# Side-chain preferences of a nanobody against a BrnT family toxin

A lone phenylalanine, set in a strand among mostly charged and polar residues, marks the site examined here on a bacterial BrnT family toxin. The binder was a nanobody (VHH). All structures and effects on binding came from a structure prediction model, so they are plausible estimates rather than measurements.

Target sequence: MKIAGFDWDEGNWPKCGKHGVSRDEIEQVLLGTPAVMPDSTQDEPRMRAIGKTDVGRYAFLVFMLRKKDEKTWLRPISARYMHQKEVSHYENQI

Starting nanobody: DVQLVESGGGLVQPGGSLRLSCVASGFTISEYAVGWVRQAPGKGLEWVSEINLVGVDLYADSVKGRFAISRDNAKNTLYLQMNRLKPEDTAVYYCARGELEFGDIEYAGQGTQVTVSS

Predicted complex (target, then binder):
């Protein structure tokens, strides 16, 4: 899948950063190798992702794919850091 | 269609116990973060507990040590065991799917009333 970039506007920022994950960190996670779990049970499909920032901190993200000008853009919806208990549990599963 | 149906609420004396149930349909409960939020009379929604996406049980500080969340994947059912109940626990309890600690509620049930009164 070819990704043209990130879709940021007043509809998702600063709202997406309200739990303390920076815009740069959100982009680092999504440009890395996150584990992605699609969710098509909602009216507007969303993607759930777990991945690391550049400094190795785990975050949980929700994002959507947006088609614009025949290209696909990543639209972050929400982001939070993972609790240490979550990180330990997740790493034991992989 | 995603549905969540709560049951098990009622009237109980302080110090008592109650077990809430939530039957999920339209999705597999083990694949999503699910949990409980509550609304006391005249108050906003308060997060209570959840089993998150990676399978870890989380609790609000106000219920830690008294409440236990669990699920039965074969029955697609979520539970909340509530022990040592206090009058402050009086609320409508909602089963919900989402990142509930962070206020991101995707779906919720109709709620079940819990009243703790002497």
């Amino acid at each position: 899948m070819k990704i043209a970039g990130f879709d940021w506007d007043e509809g998702n920022w600063p709202k997406c950063g309200k739990h303390g994950v920076s815009r740069d960190e959100i982009e680092q996670v999504l440009l890395g190798t996150p584990a992605v779990m699609p969710d098509s049970t909602q009216d507007e499909p969303r993607m759930r992702a777990i991945g690391k920032t550049d400094v190795g901190r785990y975050a949980f993200l929700v994002f959507m794919l947006r088609k614009k000008d025949e290209k696909t853009w990543l639209r972050p919806i929400s982001a939070r850091y993972m609790h240490q208990k979550e990180v330990s549990h997740y790493e034991n599963q992989i | 269609d995603v549905q969540l149906v709560e049951s098990g609420g009622g009237l109980v004396q302080p110090g008592g116990s109650l077990r809430l149930s939530c039957v999920a349909s339209g999705f597999t409960i083990s694949e999503y973060a699910v949990g409980w939020v509550r609304q006391a009379p005249g108050k906003g929604l308060e997060w209570v507990s959840e089993i998150n996406l990676v399978g870890v049980d989380l609790y609000a500080d106000s219920v830690k040590g008294r409440f236990a969340i669990s699920r039965d994947n074969a029955k697609n059912t979520l539970y909340l065991q509530m022990n040592r109940l206090k009058p402050e626990d009086t609320a409508v309890y909602y089963c919900a799917r989402g990142e509930l600690e962070f206020g991101d509620i995707e779906y919720a049930g109709q709620g079940t009333q819990v009243t703790v009164s002497s």

Each variant was made from, and compared with, the best design so far, termed the template. Mutations always refer to the nanobody, and numbering is sequential along each chain rather than by an antibody scheme.

## 1. E106S

E106S, in CDR3, was disfavored by the calculation. Glu106 had lain near the like-charged Asp39 of the toxin, so its removal might have been expected to help, yet the variant could not be placed reliably. The contacts did not explain this result.

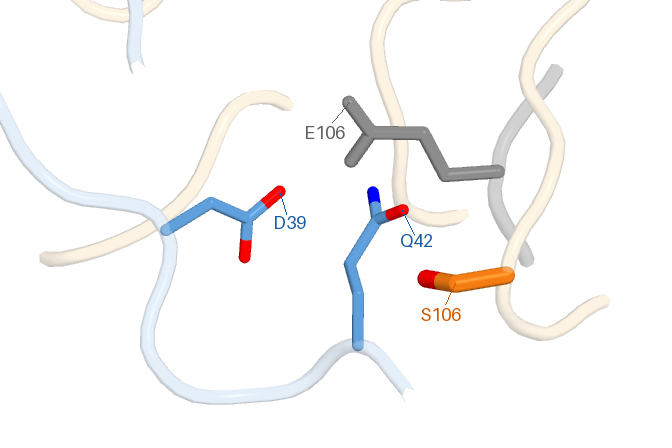
E106S near toxin Asp39 and Gln42, with the old side chain gray, the new one orange and target residues blue. Dashes in these pictures mark polar contacts in a single prediction; a bond that most other predictions lack is treated as absent in the text.

## 2. V56I, D57I, E101F and E106D

Together, V56I, D57I, E101F and E106D were predicted to destabilize the complex. In the template, Val56 of CDR2 rested on toxin Lys85 and His89, Asp57 grazed that lysine, and Glu101 hydrogen-bonded to toxin His83. Phenylalanine could not preserve that bond, but the variant's pose was uncertain and no single mutation could be blamed.

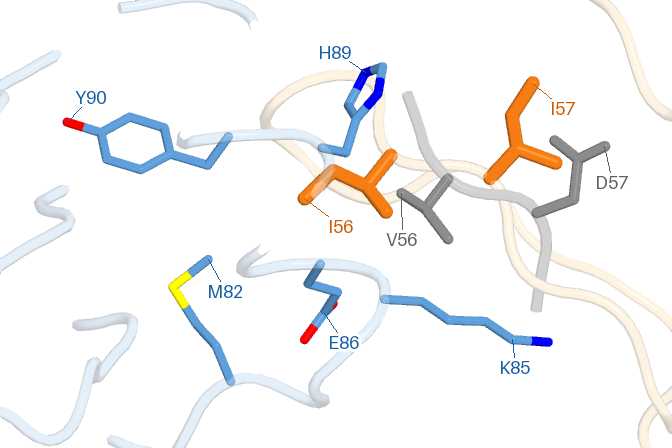
V56I and D57I beside toxin Lys85, Glu86 and His89.

## 3. V56Q

The calculation disfavored V56Q. It replaced the compact valine lying against Lys85 and His89 of the toxin helix with a flexible, polar side chain, and no dependable pose emerged. This surface may prefer a small nonpolar partner.

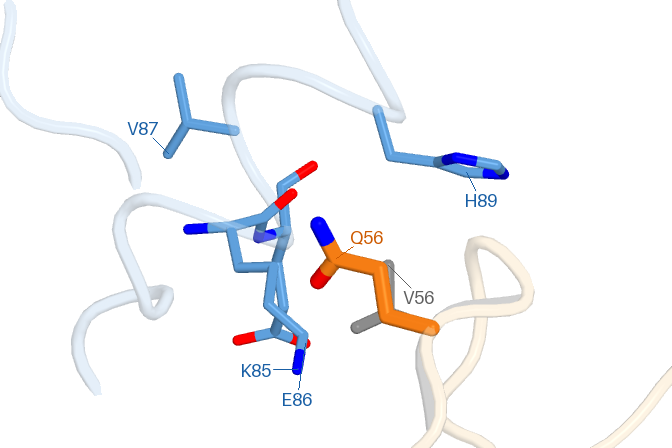
V56Q, superposed on the template pose, near toxin Lys85, Glu86 and His89.

## 4. G26S, E99D, E106K and Y107R

A less stable complex was predicted for G26S, E99D, E106K and Y107R combined. Gly26 had skimmed toxin Thr41, whose backbone hydrogen-bonded to nanobody Tyr107, while Glu99 formed a salt bridge with toxin Arg80. The shorter aspartate may have reached that arginine poorly, although an unsettled pose and simultaneous changes left the cause open.

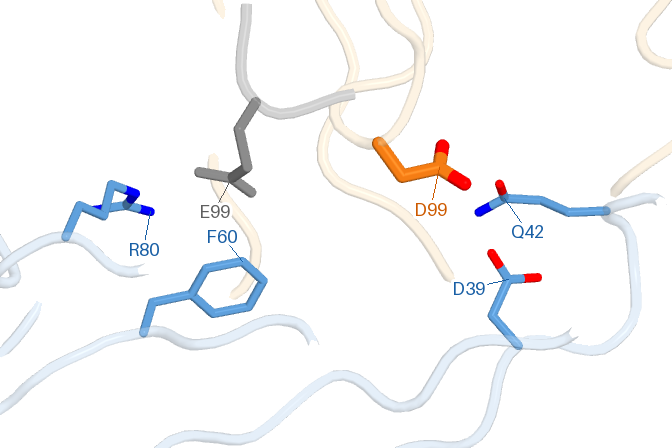
E99D, superposed on the template pose, near toxin Phe60 and Arg80.

## 5. E99Y

E99Y, in CDR3, was predicted to destabilize the complex. Glutamate had served two toxin strand residues at once, lying against Phe60 and pairing with Arg80. The tyrosine variant had no well-defined placement, which suggested that an aromatic ring was a poor substitute for the negative charge.

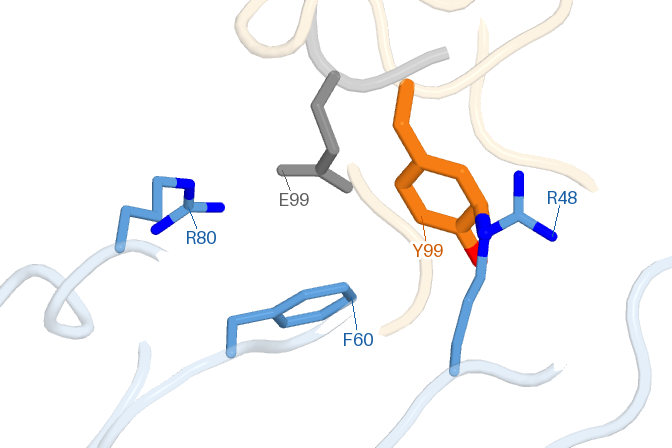
E99Y with toxin Arg48, Phe60 and Arg80.

## 6. V54L and F102Y

The pair V54L and F102Y was disfavored by the calculation. Val54 had nestled among toxin Glu86, His89 and Tyr90, and Phe102 had lain against toxin His19 and Arg80. Either larger side chain might have crowded its site, but the model was too uncertain to say.

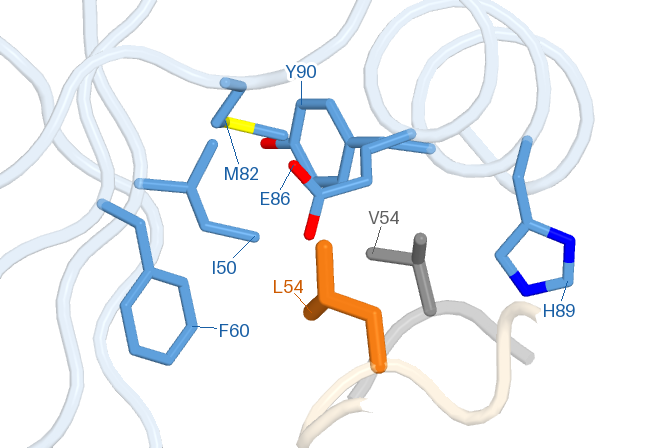
V54L among toxin Glu86, His89 and Tyr90.

## 7. L53I and L58F

The pair L53I and L58F was favored by the calculation and gave the new template. Ile53 kept the leucine's hydrophobic contacts with toxin Met37 and Phe60. At the edge of CDR2, Phe58 settled against toxin His83 and Lys85, which leucine had only brushed, and nanobody Glu106 no longer sat close to toxin Asp39. The broader ring plausibly helped, though neither mutation was tested alone.

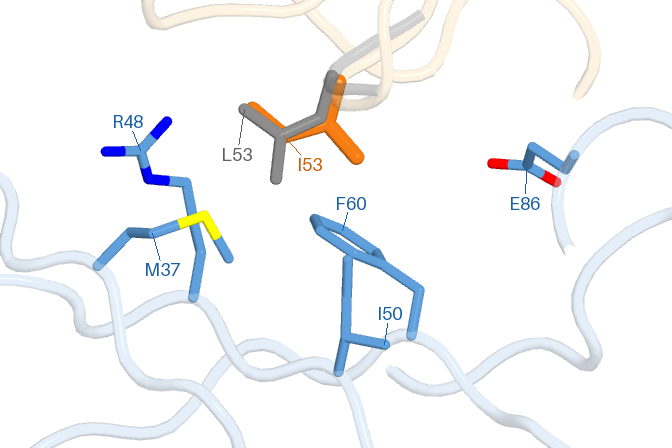
L53I beside toxin Met37, Ile50 and Phe60.

## 8. N52T

N52T was predicted to stabilize the complex greatly and was carried forward. Both asparagine and threonine lay against toxin Glu86 and hydrogen-bonded to it, but nanobody Val56 now reached this glutamate too. A shorter hydrogen-bond donor may have let CDR2 approach the helix more closely.

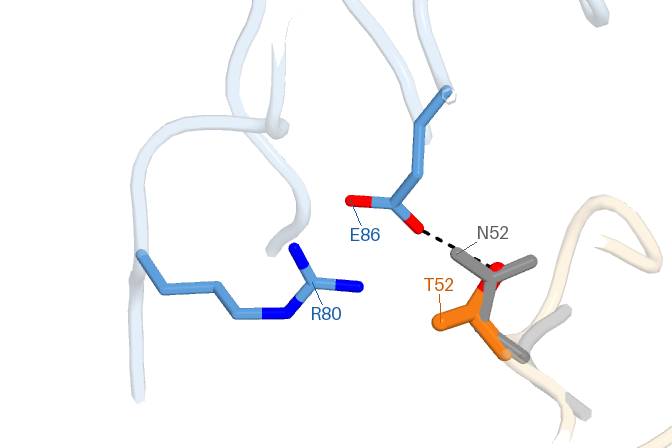
N52T with toxin Arg80 and Glu86.

## 9. F27Y, Y32Q, T52S and E106R

The calculation favored F27Y, Y32Q, T52S and E106R together, and all four entered the template. In CDR1, Tyr27 leaned on toxin Thr41, which phenylalanine had scarcely reached. Gln32 kept the tyrosine's hydrogen bond to toxin Asp39, gave up those to Ser40 and Thr41, and bonded to Arg48 instead of resting against it. Ser52 retained the bond to toxin Glu86, and Arg106 lay along toxin Arg46 despite their like charges.

Nearby, nanobody Glu31 gained contact with toxin Ser40 and the like-charged Asp39, while nanobody Thr28 lost a backbone bond to that serine. This variant alone could not apportion the credit.

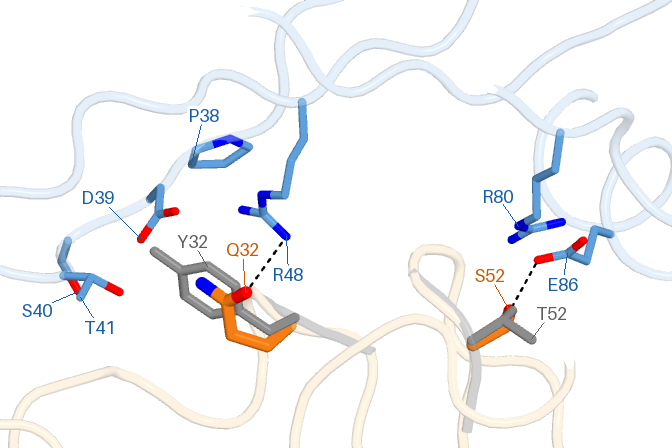
Y32Q and T52S with toxin Asp39, Thr41, Arg48 and Glu86.

## 10. R106E

The reversion R106E left predicted stability essentially unchanged, and the template kept arginine. Glutamate still lay against toxin Arg46 and added a salt bridge to Arg48. However, nanobody Arg97 now approached the like-charged Arg46, Glu31 lost its backbone bond to toxin Arg48, and Phe58 left toxin Lys85. Gains and losses may have cancelled.

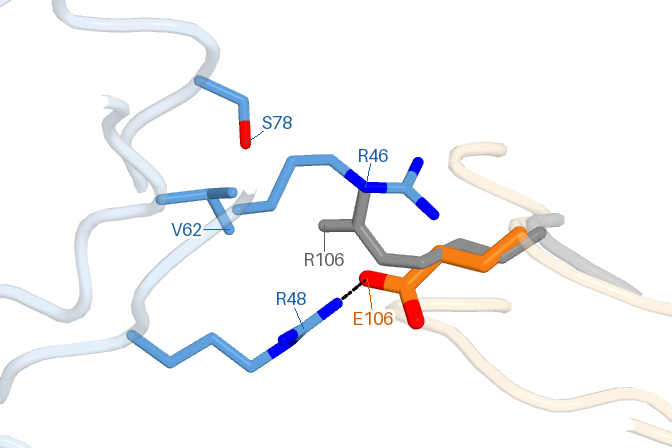
R106E beside toxin Arg46 and Arg48.

## 11. S52T

S52T was strongly disfavored by the calculation. Both residues touched and hydrogen-bonded to toxin Glu86, so the local contacts offered no explanation. Farther away, nanobody Glu31 withdrew from toxin Pro38 and Asp39, and nanobody Arg97 gained a salt bridge to that aspartate. The extra methyl group may have shifted the whole binder. Threonine had outranked asparagine earlier, but this background preferred the still smaller serine.

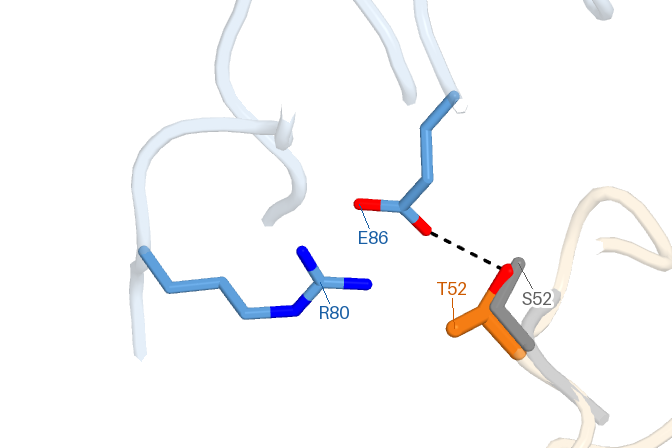
S52T with toxin Arg80 and Glu86.

## 12. G26S, Q32L, E101F and D104S

Marked destabilization was predicted for G26S, Q32L, E101F and D104S combined. Leu32 forfeited the hydrogen bonds to toxin Asp39 and Arg48, and Ser104 lost the aspartate's salt bridge to toxin Lys18 and its bond to His19. Phe101 touched toxin His83 without the former hydrogen bond, and Ser26 found no consistent partner. The accumulated loss of polar contacts was the likely cause.

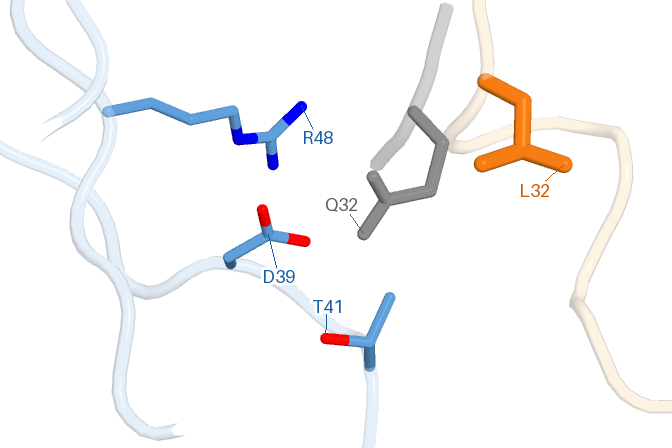
Q32L near toxin Asp39, Thr41 and Arg48.

## 13. F58Y

The calculation strongly disfavored F58Y. Both rings lay against toxin His83, Lys85 and Glu86, so no lost contact accounted for the difference. One possibility was that the added hydroxyl was partly shielded from water without gaining a partner.

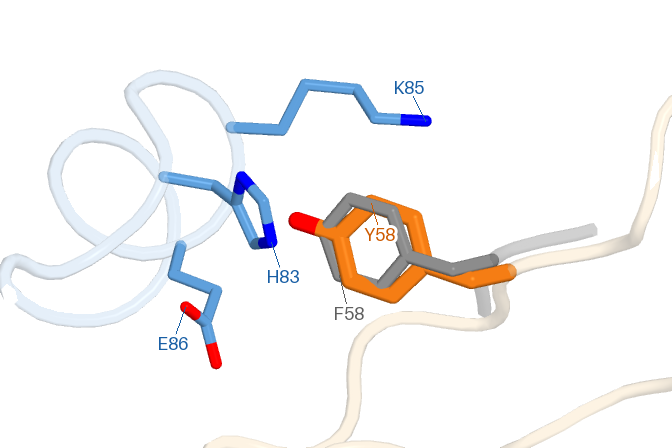
F58Y against toxin His83, Lys85 and Glu86.

## 14. V56Y and F102V

V56Y with F102V was predicted to destabilize the complex severely. Val56 had fitted against toxin Lys85, Glu86 and His89, and Phe102 had covered toxin His19 and Arg80. No trustworthy pose remained, perhaps because tyrosine was too bulky for the first site, valine too small for the second, or both.

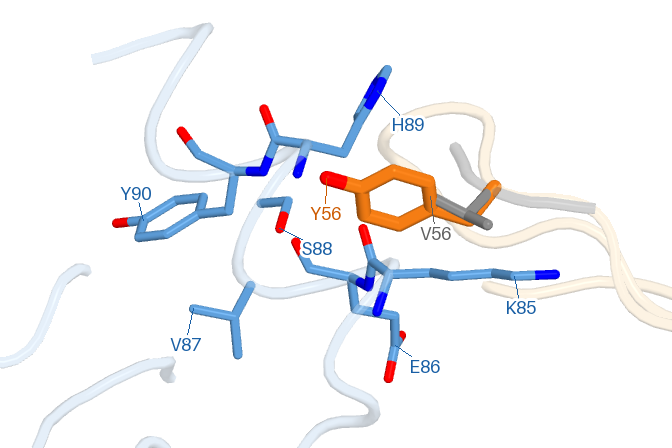
V56Y, superposed on the template pose, near toxin Lys85, Glu86 and His89.

## 15. S52R, V54I, E99I and R106N

The set S52R, V54I, E99I and R106N was heavily disfavored by the calculation, and its binding geometry was unresolved. Ser52 and Val54, both against toxin Glu86, were enlarged, while Ile99 could not form the salt bridge to toxin Arg80. Crowding and the lost charge were both plausible causes, inseparable from shortening the side chain beside toxin Arg46.

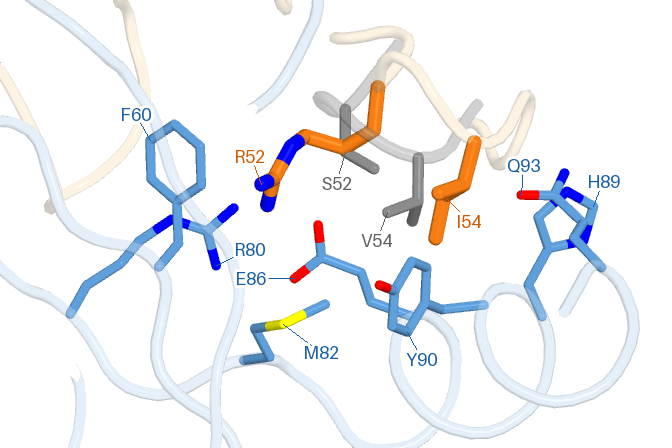
V54I and S52R, superposed on the template pose, near toxin Glu86, His89 and Tyr90.

## 16. F102N

A much less stable complex was predicted for F102N. Asparagine kept the contact with toxin His19 but lost that with Arg80. Nanobody Glu99 also lost its packing against this arginine, and Glu101 and Thr28 lost hydrogen bonds to toxin His83 and Ser40, respectively. The ring therefore appeared to support neighboring CDR3 contacts as well as its own.

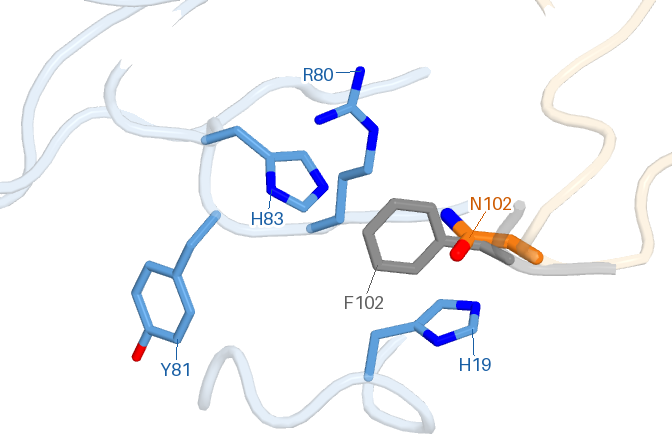
F102N with toxin His19, Arg80 and His83.

## The preferred design and its interface

Variant 9 was the best overall. It carried F27Y, Y32Q, N52S, L53I, L58F and E106R, had a confidently modelled interface, and was strongly favored over the starting nanobody by the calculation.

Final nanobody: DVQLVESGGGLVQPGGSLRLSCVASGYTISEQAVGWVRQAPGKGLEWVSEISIVGVDFYADSVKGRFAISRDNAKNTLYLQMNRLKPEDTAVYYCARGELEFGDIRYAGQGTQVTVSS

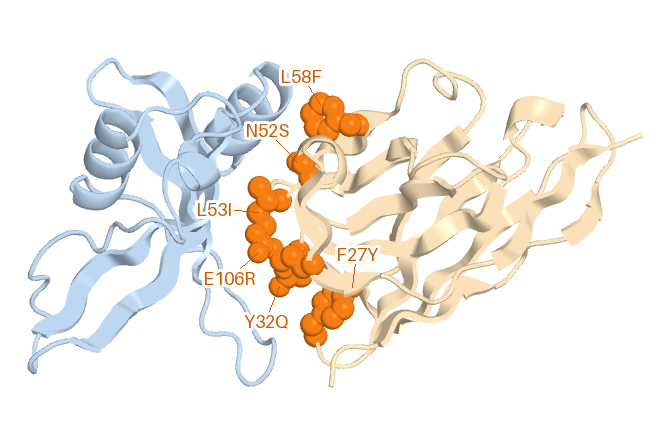
The final complex, with the toxin pale blue, the nanobody pale orange and side chains that differ from the start as orange spheres.

Along the toxin helix, the predictions favored compact nanobody side chains: serine at 52 to hydrogen-bond with toxin Glu86, and valines at 54 and 56. The preferred flanking residues, introduced together, were Ile53 against toxin Met37 and Phe60, and Phe58 against toxin His83 and Lys85. In CDR3, the predictions favored Glu99 and Phe102 around toxin Arg80. Combined mutations gave less direct support to polar partners for the surrounding residues: Gln32 for toxin Asp39 and Arg48, Glu101 for toxin His83, and Asp104 for toxin Lys18 and His19.

Position 106 accepted a long side chain of either charge, although serine was disfavored there in the starting design. The predictions argued most clearly against enlarging Ser52, placing glutamine at 56 or tyrosine at 58 or 99, and exchanging the ring at 102 for a small polar group.